Ranking minibinder variants against a plasmid stabilization protein

The target is a plasmid stabilization system protein from Coriobacteriia.

Target sequence: MTMSYDVSFTEEAIEDLSFLTIYEAQYTFSTERAQARVDELMESISSSLSAFPARIPEKPYGFTDTPRRKFLVGKYAAFYWVDDKTNTVYVERILHSKADFSRIHFGN

Starting binder sequence: DSKKELTEFFVEEIIEAFALVFVNFYKLAGSKRLYNRFANYSKGLKEANDKGDRKAMIEVLEDFLKYIERKQGKDSPFYFFIDEVIENLKEML

In silico complex, binder last:
């Protein structure tokens, strides 16, 4: 069955989600609601990428060692790769979509 | 004043978020390293906040800011938010 993939969040993606929870608390004025928003984000990423994750083309991003696929969701971008041998999607980073990725990797 | 009240509110929310984050990390990633890191931030900031020790609160948050910088860079909105909380605390010294 090739239409359903396991979606796995790496330690670095989970680290990014921590920063997102703290960041969202400033808008929700409630840590519980901030966590709920992050939980919904994770569910949306998992649900969307479990089916046909290769539909989004790979691109070379400066902050990764090999090309990655970028899934835009709300104000965030999830960067992932697909392991067809294990039918698993690995989400490695979840970054703010307005962040200047070229400036982050410029090395200043 | 509303700036002071908002800052104090955000510090309490950050403490709570640190606590929620390390529970989630332990469950999701199985990462003792991340669990311990965020547990230490939560404990340190809470202890300083309970004492009203704004210098200690600033010290904890500045360490967290260095962590954000290493992982996200100075251009991250996450860096900017924490940096603003720190600056507001400094104005309250």
């Amino acid at each position: 069955m090739t239409m359903s993939y396991d979606v796995s969040f790496t330690e670095e993606a989970i680290e990014d989600l921590s920063f997102l929870t703290i960041y969202e608390a400033q808008y929700t004025f409630s840590t519980e609601r901030a966590q709920a928003r992050v939980d919904e984000l994770m569910e949306s990423i998992s649900s969307s990428l479990s089916a046909f994750p290769a539909r989004i083309p790979e691109k070379p991003y400066g902050f990764t060692d090999t090309p990655r696929r970028k899934f835009l969701v709300g104000k965030y971008a999830a960067f992932y790769w697909v392991d067809d041998k294990t039918n698993t999607v690995y989400v490695e980073r979840i970054l703010h979509s307005k962040a200047d990725f070229s400036r982050i990797h410029f090395g200043n | 004043d509303s700036k002071k009240e908002l800052t104090e509110f955000f510090v309490e929310e950050i403490i709570e978020a640190f606590a929620l984050v390390f529970v989630n990390f332990y469950k999701l990633a199985g990462s003792k390293r991340l669990y311990n890191r965020f547990a230490n931030y939560s404990k340190g900031l809470k202890e300083a906040n309970d004492k009203g020790d704004r210098k200690a609160m600033i010290e904890v948050l500045e360490d967290f800011l260095k962590y954000i910088e290493r992982k996200q860079g100075k251009d991250s909105p996450f860096y900017f938010f924490i940096d603003e909380v720190i600056e507001n605390l400094k104005e309250m010294l």

Every structure here, and every verdict on whether binding rises, falls or holds, is computed rather than measured.

1. Would Q72S+F78A be a gain or a loss for binding? A large predicted loss. In binder helix 3, Gln72 hydrogen-bonds to target Asp16; in helix 4, Phe78 covers target Phe19, Leu20 and Tyr23. Serine makes no lasting contact, alanine reaches only Phe19, and the binder shifts, probably because this hydrophobic patch is left underfilled. The start remains the working design, which changes only when a variant beats it.

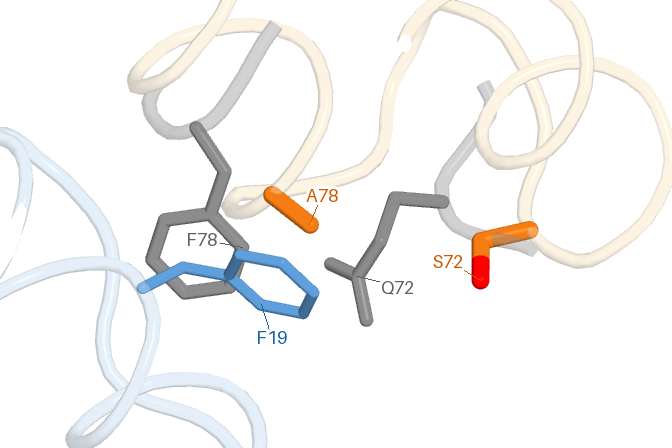
Q72S+F78A near target Phe19, with the old binder overlaid on the new pose, old side chains gray, new ones orange and target residues blue. In every panel, a dashed line is a polar contact in that particular model; the text counts only contacts that most of the models share.

2. How does F25S affect recognition of the target? Predicted recognition improves. In binder helix 1, Phe25 lies against target Ile14, Glu15 and Ser18, whereas serine only grazes Ile14 and Ser18. Reduced contact does not itself explain the gain, but the ring may fit this partly polar surface poorly. F25S is carried forward.

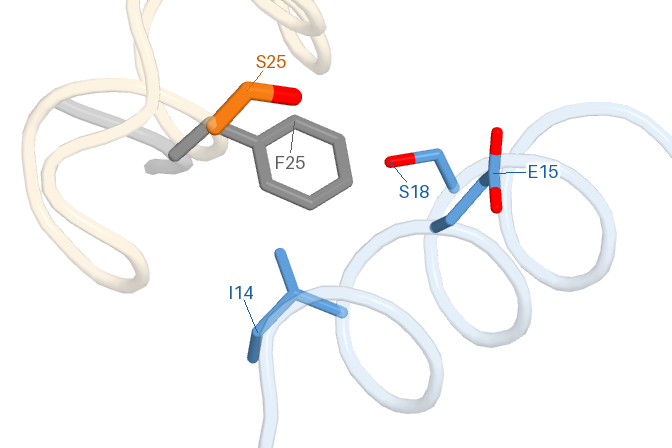
F25S beside target Ile14, Glu15 and Ser18.

3. Does E16Q+Y67N+K71Y strengthen or weaken the complex? It greatly weakens the modelled complex. Beforehand, binder Glu16 hydrogen-bonds to target Thr31, while Tyr67 and Lys71 in helix 3 hold target Glu15 through a hydrogen bond and a salt bridge. The variant cannot be placed reliably on the target, so its new contacts are unknown.

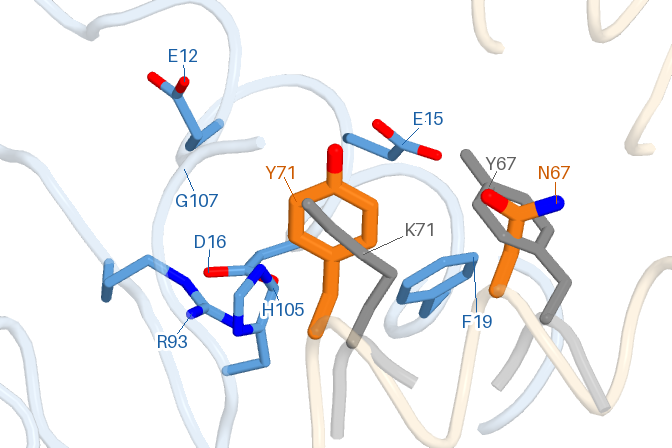
Y67N+K71Y with target Glu15, Asp16, Phe19 and Arg93.

4. True or false: Y67W+Q72Y makes a weaker binder? True, much weaker in the prediction. Binder Trp67 still touches target Glu15 but lacks tyrosine's hydrogen bond to it and contact with target Phe19. Binder Tyr72 keeps the bond to target Asp16, while Lys71 leaves Phe19 and nears the like-charged target Arg93. The larger rings may crowd this region.

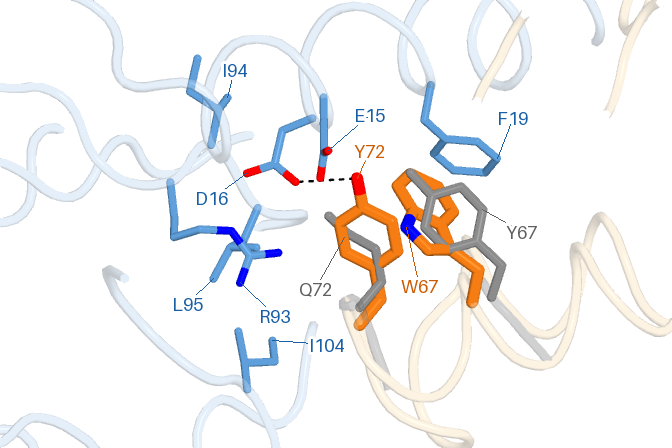
Y67W+Q72Y among target Glu15, Asp16, Phe19 and Leu95.

5. Is E13V+Q72S better, worse or the same as the working design? It is predicted to be worse. In binder helix 1, Val13 trades glutamate's hydrogen bond to the target Thr31 backbone for contact with target Ala25. Binder Ser72 appears too short to keep glutamine's bond to target Asp16. Either loss could matter.

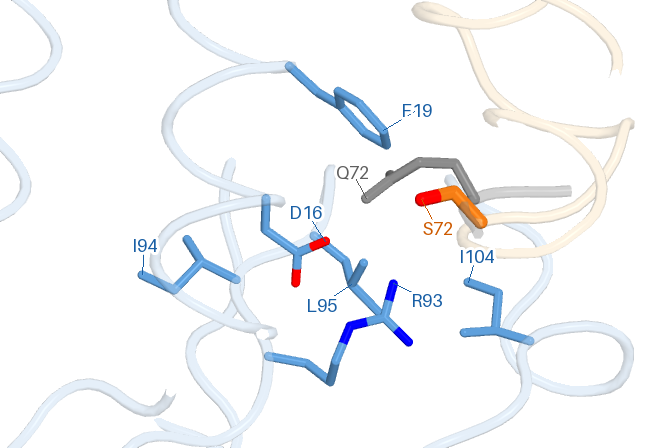
Q72S near target Asp16, Phe19 and Leu95.

6. Is E13L+F78I harmful or helpful to the complex? Helpful, as modelled. Binder Leu13 also gives up the backbone hydrogen bond, but spreads across target Ala25, Phe29, Ser30 and Thr31. Binder Ile78 keeps target Phe19 and Tyr23, exchanging Leu20 and Tyr76 for Ile22. A better hydrophobic fit at either position could be responsible. Both substitutions join the working design.

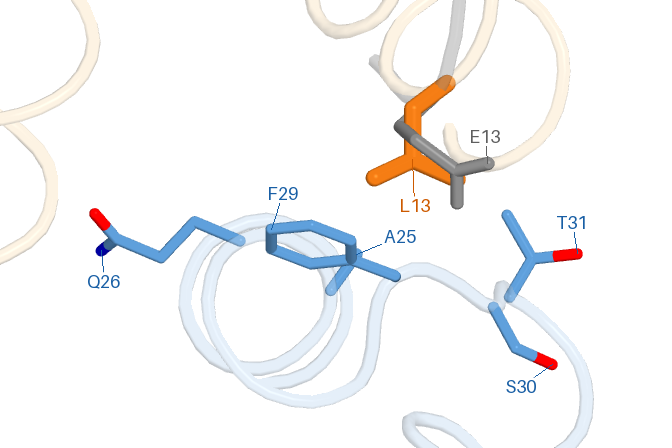
E13L beside target Ala25, Phe29, Ser30 and Thr31.

7. Would L13A+I68A+K71M be a gain or a loss? A predicted loss. Binder Ala13 loses leucine's contacts, and Ala68 offers target Phe19 a smaller side chain. Binder Met71 keeps its backbone hydrogen bond to target Arg93 but cannot form lysine's salt bridge with target Glu15. These effects cannot be separated here.

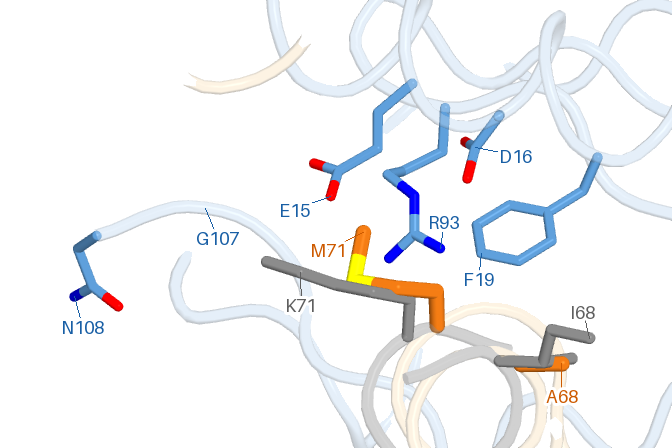
I68A+K71M near target Glu15, Phe19 and Arg93.

8. What does F10K+V21Q do to recognition? Predicted recognition looks essentially the same. In binder helix 1, Lys10 loses the ring's contacts with target Gln26 and Phe29. Binder Gln21 keeps valine's contacts and adds hydrogen bonds to target Ser18 and Gln35. The changes may offset each other, or both may matter little.

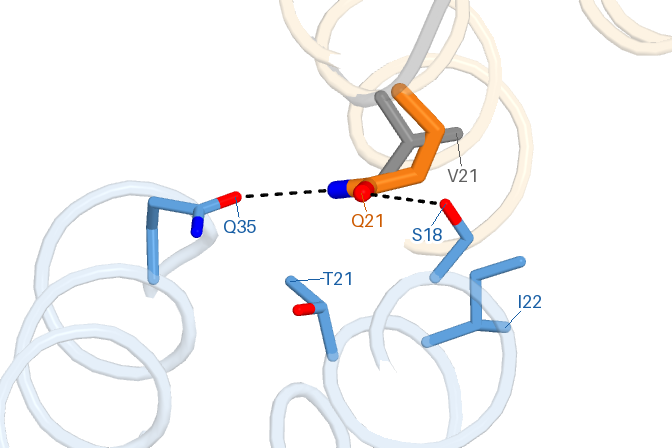
V21Q among target Ser18, Thr21, Ile22 and Gln35.

9. Does D1M+F9K+F22A strengthen or weaken the complex? It strengthens the predicted complex. Binder Lys9 rests against target Phe29 as phenylalanine did, the terminal Met1 now brushes that ring, and binder Leu6 gains contact with it. Binder position 22 has no lasting target contact before or after. The contacts offer little explanation, but all three substitutions are carried forward.

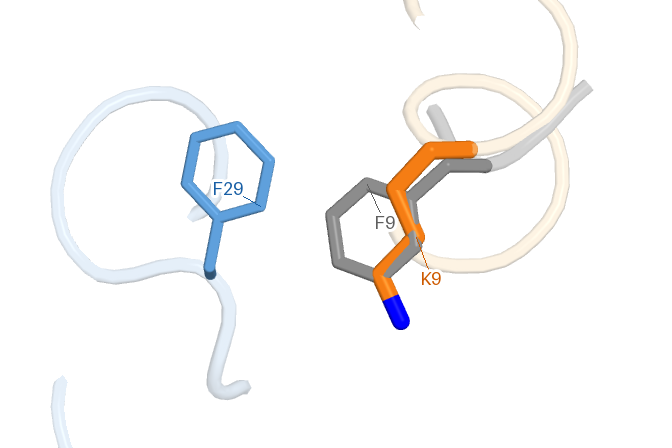
F9K beside target Phe29.

10. True or false: L6R weakens binding? False; predicted binding barely shifts. Near the start of binder helix 1, Leu6 touches target Phe29, while arginine finds no stable partner. That contact seems dispensable, perhaps because other binder side chains also cover the ring.

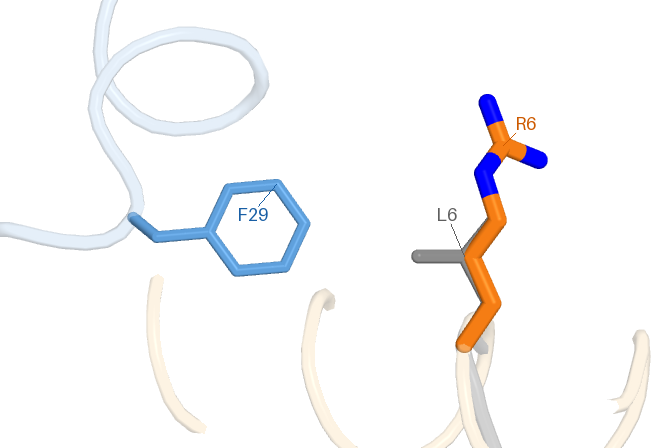
L6R near target Phe29.

11. Is K71L+D75M+P77L better, worse or the same? About the same, as computed. Binder Leu71 loses the salt bridge to target Glu15 but keeps the backbone bond to target Arg93. In the binder loop, Met75 drops aspartate's bond to the target Asp100 backbone, while Leu77 in helix 4 meets target Tyr23 and His96 as proline did. Neither lost interaction appears essential.

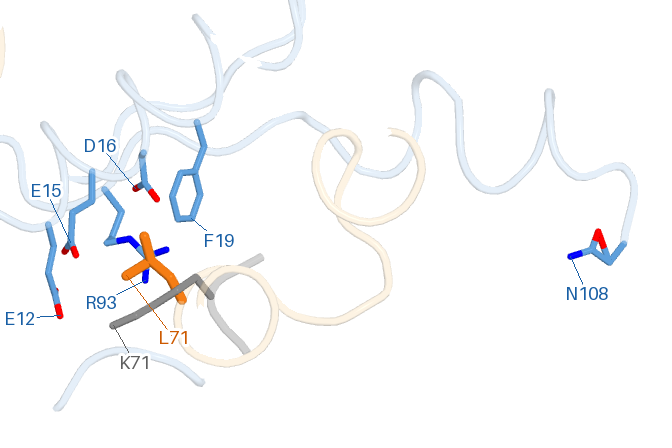
K71L among target Glu15, Phe19 and Arg93.

12. Is F38I+I78W harmful or helpful? Very harmful in the prediction. In binder helix 2, Phe38 contacts target Ser18 and Phe19, whereas isoleucine scarcely reaches Ser18. Binder Trp78 leaves target Ile22 for Leu20 and Tyr76, resembling the earlier phenylalanine. Too little bulk at one position, too much at the other, or both may spoil the fit.

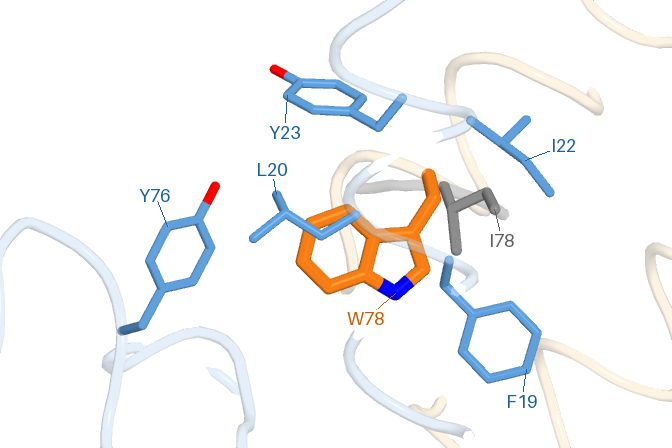
I78W with target Phe19, Leu20, Ile22, Tyr23 and Tyr76.

13. Would V21Q alone be a gain or a loss? Neither is predicted. Binder Gln21 again hydrogen-bonds to target Ser18 and Gln35, but binder Ser25 loses the bond it now makes to Ser18. New hydrogen bonds may bring little when they replace existing ones, including those to water.

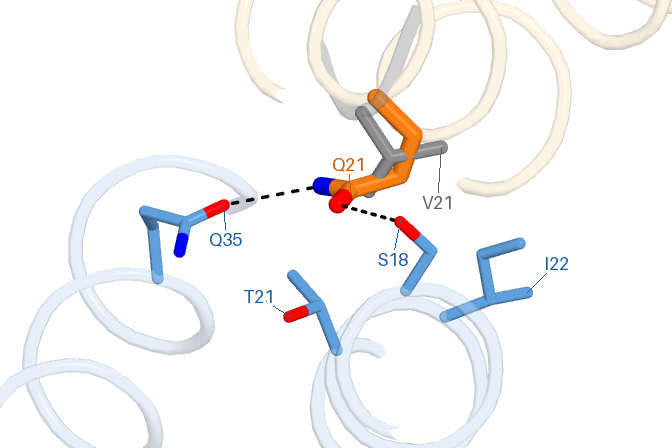
V21Q beside target Ser18, Thr21, Ile22 and Gln35.

14. How does recognition respond to F10H+D75S? It is predicted to stay essentially unchanged. Binder His10 keeps target Gln26 but loses Phe29, and binder Ser75 preserves aspartate's hydrogen bond to the target Asp100 backbone. Together with the lysine variant, this suggests that position 10 does not need phenylalanine.

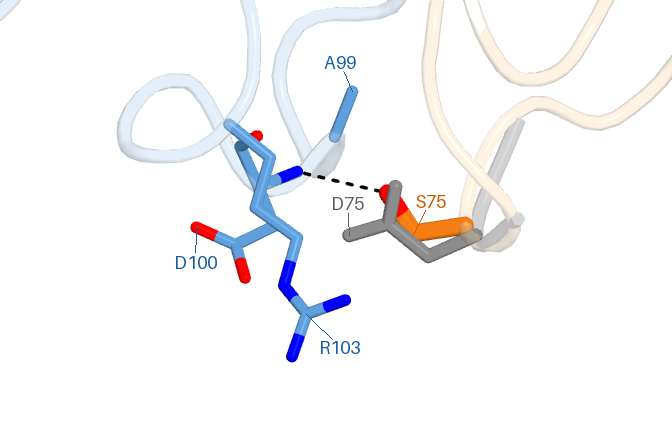
D75S near target Ala99, Asp100 and Arg103.

15. Does K9T+Y67R strengthen or weaken the complex? It does neither, as modelled. Binder Thr9 maintains contact with target Phe29. Binder Arg67 replaces tyrosine's hydrogen bond to target Glu15 with a salt bridge, which may compensate for losing contact with target Phe19.

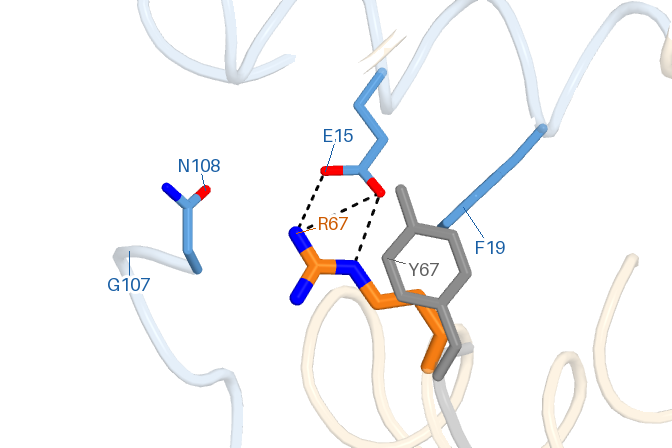
Y67R beside target Glu15 and Phe19.

16. True or false: A29T+D75T+F81W makes a weaker binder? False; computed binding hardly moves. Binder Thr29 still meets target Ile14, and binder Thr75 still bonds to the target Asp100 backbone. In helix 4, Trp81 adds a hydrogen bond to target Gln26 and reaches target Ile22, but binder Phe64 loses Ile22, possibly an even trade.

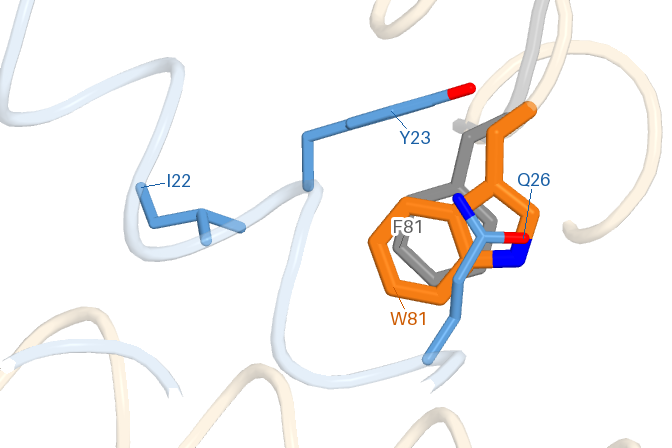
F81W against target Ile22, Tyr23 and Gln26.

17. Is Y67R+K71I+D75S better, worse or the same? Predicted binding is about the same. Binder Ile71 loses lysine's salt bridge to target Glu15 while staying against target Phe19, and binder Arg67 supplies its own bridge to Glu15. Binder Ser75 keeps the loop's hydrogen bond. Glu15 apparently accepts a positive partner from either position.

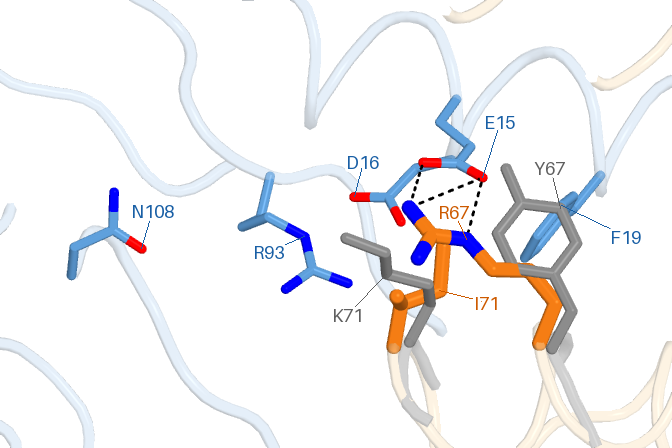
Y67R+K71I near target Glu15, Phe19 and Arg93.

18. Is I68R+Q72F+D75F harmful or helpful? It is predicted to be harmful. Binder Phe72 keeps glutamine's neighbours but cannot hydrogen-bond to target Asp16, and binder Arg68 brings a charged side chain against target Phe19. Either mismatch may outweigh the new contact between binder Phe75 and target Arg103.

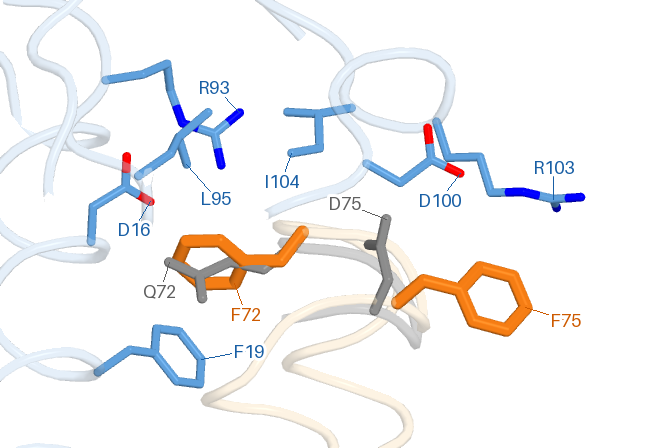
Q72F+D75F with target Asp16, Phe19, Asp100 and Arg103.

19. Would L20F be a gain or a loss? Neither, in the prediction. In binder helix 1, Phe20 lies against target Thr31 and Gln35 as leucine did, while binder Asn24 loses its hydrogen bond to Gln35. The ring seems to fit without offering any advantage.

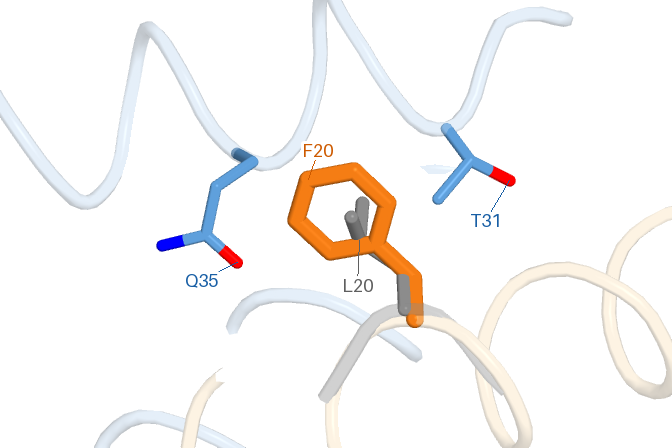
L20F beside target Thr31 and Gln35.

The best design overall carries D1M+F9K+E13L+F22A+F25S+F78I. It is predicted to bind far better than the start, with a confidently modelled interface.

Final binder sequence: MSKKELTEKFVELIIEAFALVAVNSYKLAGSKRLYNRFANYSKGLKEANDKGDRKAMIEVLEDFLKYIERKQGKDSPIYFFIDEVIENLKEML

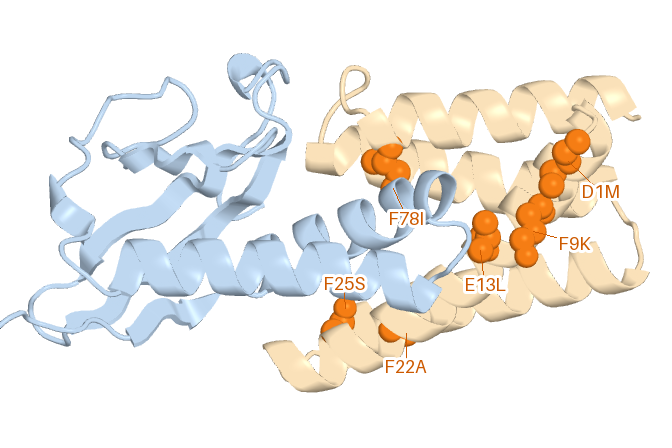
The whole final complex, with the target pale blue, the binder pale orange and side chains that differ from the start as orange spheres.

The predictions favor well-fitted hydrophobic cover over target Phe19, Ile22 and Tyr23, supplied by binder Phe38, Phe64, Ile68, Ile78 and Phe81. Along binder helix 1, they favor a small serine at position 25 facing target Ser18, the only improvement isolated to one substitution. Leucine at position 13, against target Ala25 and Phe29, is favored in combination with Ile78.

The target's acidic residues appear to want polar partners. Binder Gln72 serves target Asp16, and every variant replacing it fares worse, although each has other substitutions too. Target Glu15 is served by binder Tyr67 and Lys71, and an aliphatic residue is tolerated at 71 when tyrosine or arginine occupies 67. Binder positions 6, 9, 10, 20, 21 and 75 also allow some variety.

The predictions argue against combinations that put alanine or tryptophan at binder position 78, shrink Phe38 or Leu13, replace Ile68 or Gln72, or remove the bond between position 67 and target Glu15.